The target is the LTD domain of the intermediate filament protein ifb-1 from Caenorhabditis elegans.

Target sequence: TKTTFQRSAKGNVTISECDPNGKFIKLENSHRNKDENVGEHKIRRKLDGRREIVYSIPANVVIKPGKNLTIYARDQGGINNPPESLVFDGENTWGIGANVVTSLVNKDGEERATHTQKT

Starting nanobody, with each chain numbered sequentially: QLQLVESGGGLVQAGGSLRLSCTASGSIFSMGWFRQGPGKEREFVASIIWSLGITYYVDSVKGRFTISRDNAKNTLYLQMNSLKSEDTAVYYCAAKSLLDDKPGYHWGKGTRVTVSS

Every structure and outcome here comes from computed models of the complex, not from measurement.

## Mutant 1

Does binding survive I49→Q/I54→L/L99→D intact?

Prediction: No, it weakens sharply. In the parent sequence, binder I49 rests against target K46 and V101, I54 grazes V101 and T116, and L99 meets D108 and G109. The mutant cannot be placed reliably. Losing hydrophobic side chains may be responsible, but no mutation is isolated.

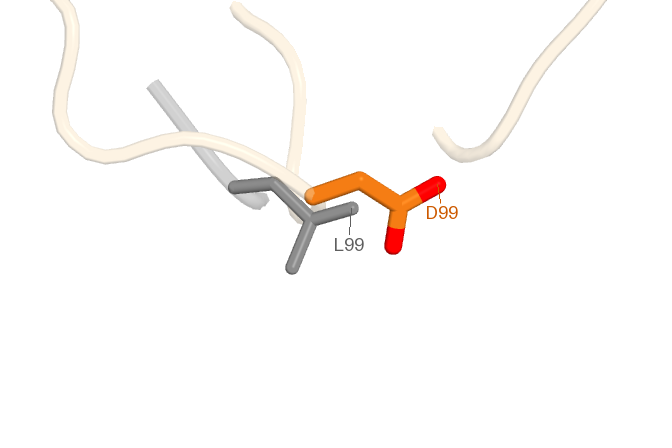
L99→D with the old binder overlaid on the new pose, the old side chain gray and the new orange; target residues, blue when shown, are not drawn here. In every panel, a dashed line is a polar contact in that particular model; some don't hold up in repeat predictions, and the text doesn't count them.

## Mutant 2

What does S30→D/L99→S/K102→S do to affinity?

Prediction: It lowers it. Binder D30 gains a salt bridge to target K46 but sits near the like-charged E52. Binder S99 barely reaches the target, and neighbouring L98 loses its contacts with target R44, G109 and E111. A loosened binder loop may outweigh the new bridge.

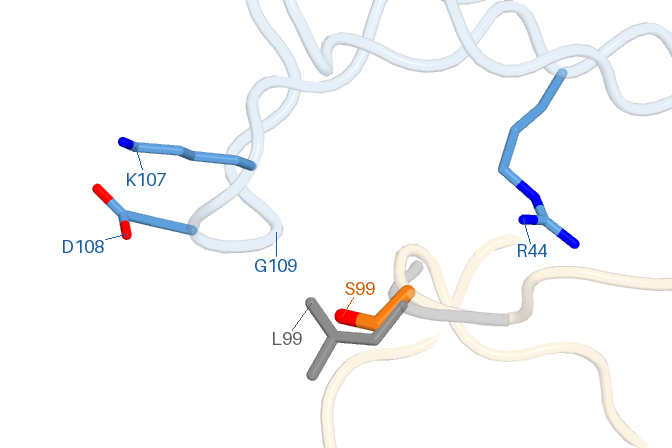
L99→S with target R44, K107, D108 and G109.

## Mutant 3

Would you expect F29→W to help the binder engage?

Prediction: No, it probably hinders engagement. Binder F29 lies against target R44, K46, E52 and S103. Tryptophan also reaches target R45 and hydrogen-bonds to S103, but binder L99 loses target G109. The larger ring may displace that loop.

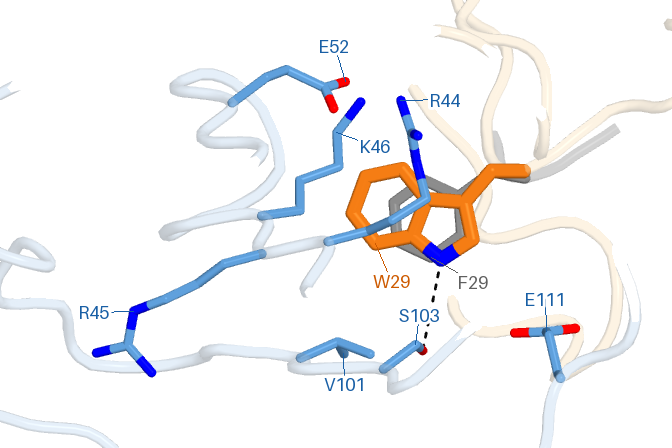
F29→W with target R44, R45, K46, E52 and S103.

## Mutant 4

Is L98→R/L99→E/P103→H an upgrade?

Prediction: No, a large downgrade. The binder's original leucines cover target V105, D108, G109 and E111, and no dependable pose emerges for the mutant. Charged side chains may suit this patch poorly, though P103→H could also contribute.

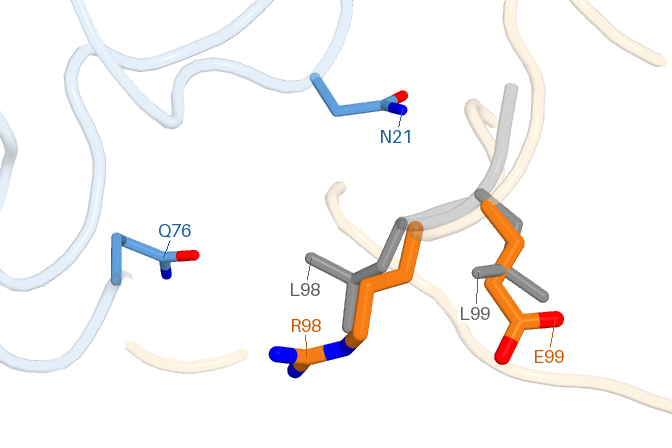
L98→R/L99→E with target N21 and Q76, the old binder overlaid on the new pose.

## Mutant 5

How does affinity change with L99→Y?

Prediction: It falls steeply. Binder L99 sits against target D108 and G109, and replacing it alone leaves the binding position uncertain. This target loop may accommodate leucine better than a bulky ring.

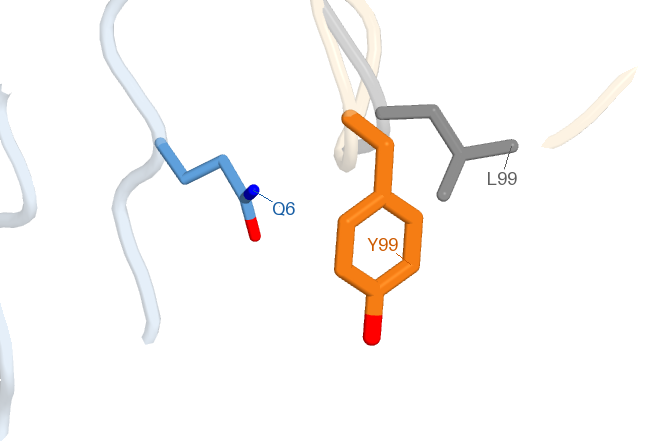
L99→Y with target Q6, the old binder overlaid on the new pose.

## Mutant 6

Would dropping K96→L from the panel mean missing a better binder?

Prediction: No, binding declines greatly in this parent sequence. Binder K96 touches target E52 while lying near the like-charged R44. Leucine should remove that repulsion, along with any attraction to E52, but there is no trustworthy pose to explain the loss.

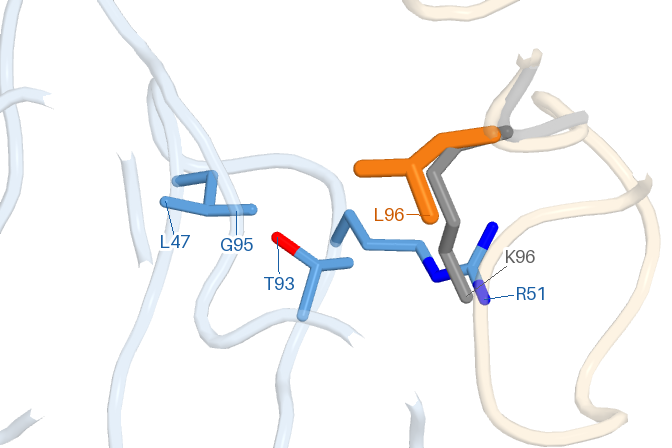
K96→L with target L47, R51, T93 and G95, the old binder overlaid on the new pose.

## Mutant 7

Does binding survive D101→Y intact?

Prediction: No, it weakens greatly. Binder D101 only brushes target K42, R44, V54 and S56, yet the mutant has no reliable placement. Such light contacts explain little, though attraction to the basic K42 and R44 may matter.

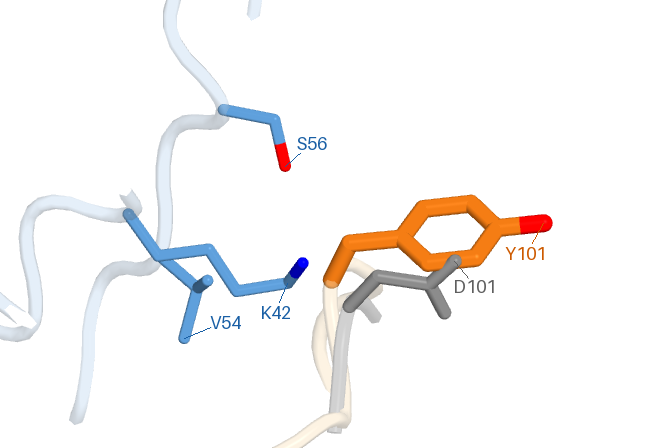
D101→Y with target K42, V54 and S56.

## Mutant 8

What does D100→Y do to affinity?

Prediction: It lowers it sharply. The backbone of binder D100 hydrogen-bonds to target R44, while the mutant finds no convincing pose. Tyrosine has the same backbone, so aspartate may contribute through charge or loop shape.

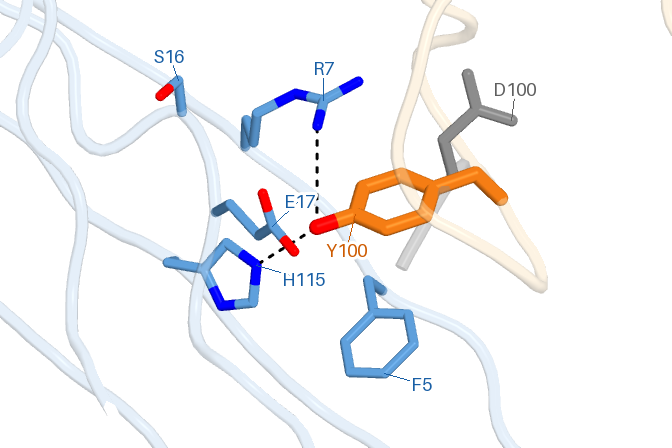
D100→Y with target F5, R7, S16, E17 and H115, the old binder overlaid on the new pose.

## Mutant 9

Would you expect K102→V/P103→G to help the binder engage?

Prediction: No, it should hinder engagement severely. Both binder positions merely skim target V54, before and after. Elsewhere, binder Y105 loses its hydrogen bond to target K46, while binder S30 gains one to target E52. These shifts hardly explain so large a loss; glycine may make the loop too flexible.

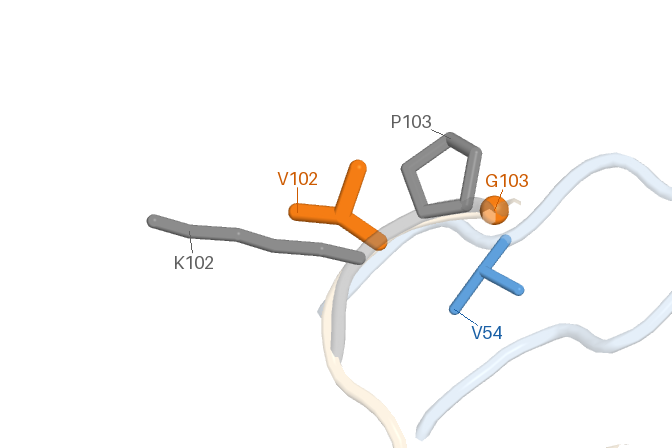
K102→V/P103→G with target V54.

## Mutant 10

Is S30→D an upgrade?

Prediction: Yes, an upgrade. A hydrogen bond to target K46 becomes a salt bridge with added packing. Binder K96 also bridges to target E52, which binder F29 no longer touches, and binder Y56 reaches target N99. Charge pairing plausibly drives the gain, suggesting that mutant 2 suffers from its other mutations. D30 joins the parent sequence.

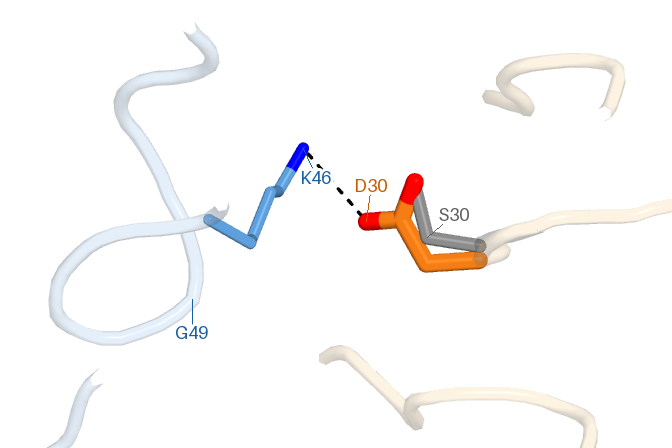
S30→D with target K46 and G49.

## Mutant 11

How does affinity change with L99→Y now that D30 is present?

Prediction: It falls steeply again. Binder Y99 leaves target D108 and G109 for K42, N106 and K107, with hydrogen bonds to E40 and K42. Binder L98 loses target E111. The new contacts apparently cannot replace leucine's fit.

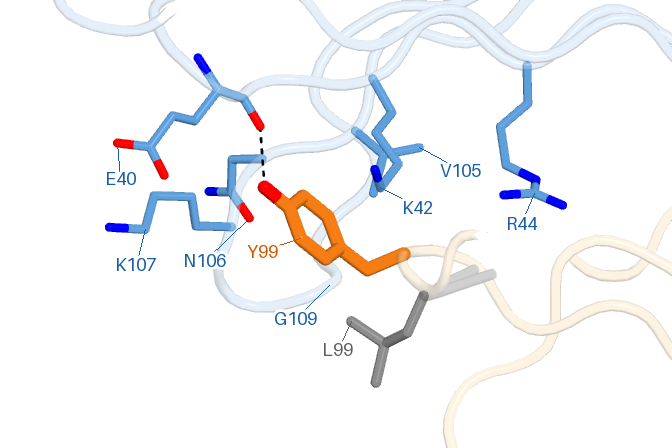
L99→Y with target E40, K42, N106, K107 and G109.

## Mutant 12

Would dropping I49→F/K96→L/K102→T from the panel mean missing a better binder?

Prediction: Yes, it binds better. Binder F49 keeps target V101 and trades K46 for E111, T114 and T116. Binder L96 gives up the salt bridge but nestles against target K46 and E52, while binder T102 stays peripheral. Added packing may help, though the credit cannot be divided. All three mutations enter the parent sequence.

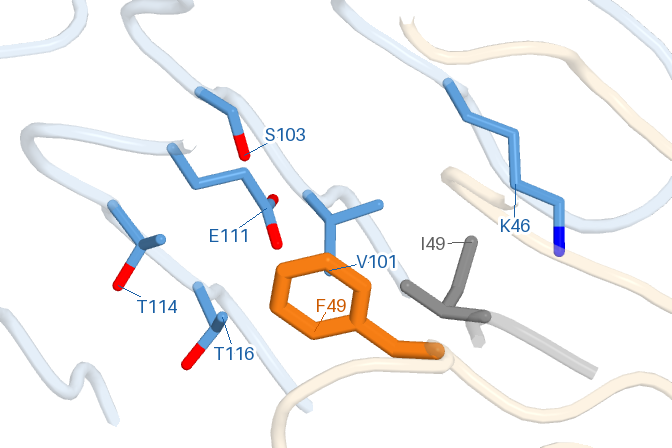
I49→F with target K46, V101, E111, T114 and T116.

## Mutant 13

Does binding survive F29→W/F49→I/L96→R intact?

Prediction: No, it weakens. Binder W29 repeats its contacts from mutant 3, and I49 returns to target K46 and V101. Binder R96 bridges to target E52 but approaches the positive K46, and binder S97 loses its backbone hydrogen bond to target R44. Ring bulk or charge repulsion could be responsible.

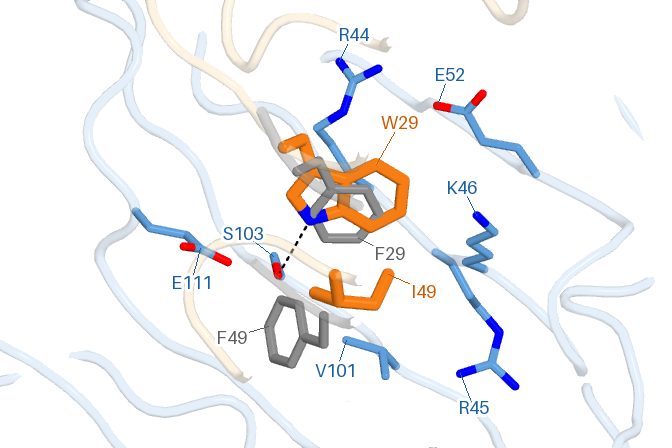
F29→W/F49→I with target R44, K46, E52, V101 and S103.

## Mutant 14

What does F49→R do to affinity?

Prediction: It lowers it drastically. Binder F49 covers target V101, E111, T114 and T116, whereas arginine yields no reliable pose. A positive charge probably fits poorly beside the target's hydrophobic V101 and basic K46.

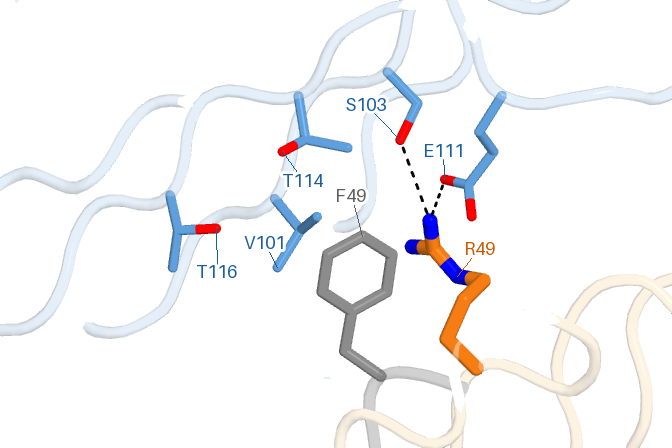
F49→R with target V101, S103, E111, T114 and T116.

## Mutant 15

Would you expect F49→I/T102→K to help the binder engage?

Prediction: Yes, it should help. Binder I49 regains target K46 while keeping V101, and binder Y56 and L99 recover target G49 and D108, respectively. Binder K102 makes only glancing contact. The smaller residue at 49 may seat the binder better, but the two reversions are not separated. Both enter the parent sequence.

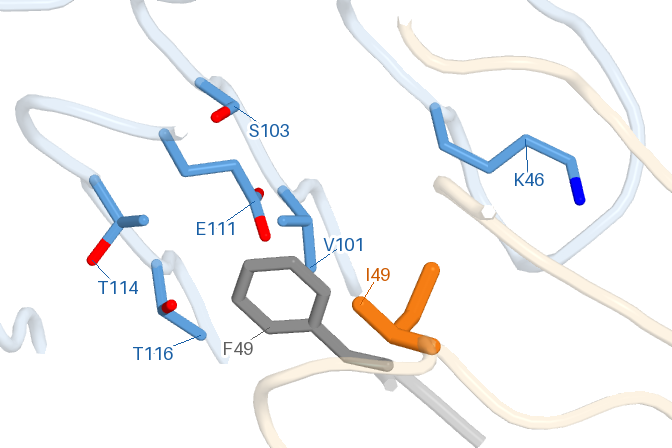
F49→I with target K46, V101, E111, T114 and T116.

## Mutant 16

Is I49→F/L96→Q/K102→Y an upgrade?

Prediction: No, a major downgrade. In the parent sequence, binder I49 and L96 both lean on target K46; the mutant cannot be positioned with confidence. Since mutant 12 tolerates F49, suspicion falls on Q96, Y102 or the combination.

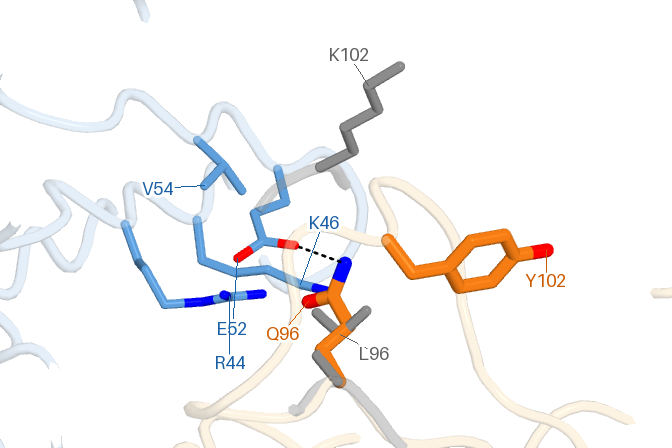
L96→Q/K102→Y with target R44, K46, E52 and V54.

## What the target wants

The best design overall is mutant 15: QLQLVESGGGLVQAGGSLRLSCTASGSIFDMGWFRQGPGKEREFVASIIWSLGITYYVDSVKGRFTISRDNAKNTLYLQMNSLKSEDTAVYYCAALSLLDDKPGYHWGKGTRVTVSS

It carries S30→D/K96→L and is predicted to bind far better than the start, with a confidently modelled interface. It differs from mutant 10 only by K96→L, so that mutation appears to help alongside D30 despite doing badly without it.

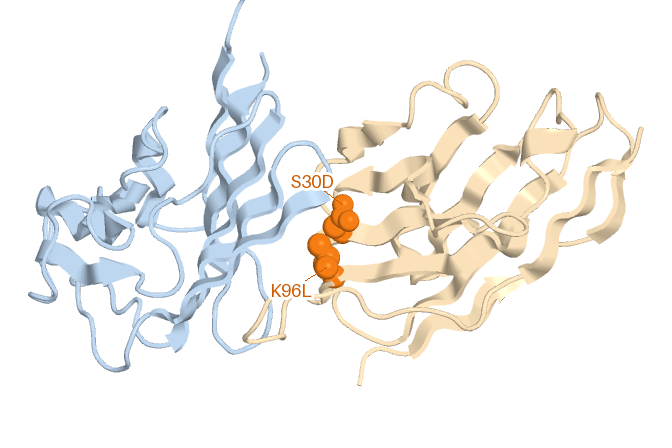
The whole final complex, target pale blue and binder pale orange, with S30→D/K96→L as orange spheres.

The predictions favor surrounding target K46 with an acid at binder position 30, a hydrogen bond from Y105, and hydrophobic side chains at 29, 49 and, given D30, 96. Phenylalanine is probably preferable to tryptophan at 29, and either isoleucine or phenylalanine can serve at 49.

They also favor keeping binder L98 and L99 against the target loop around G109. The backbones of binder S97 and D100 hold target R44, and binder D101 forms a salt bridge with target K42 in the final model.

The predictions argue against arginine at binder position 49, tyrosine at 99, 100 or 101, and the pair K102→V/P103→G. Even positions with little contact deserve caution, and a mutation's effect can reverse when the parent sequence changes.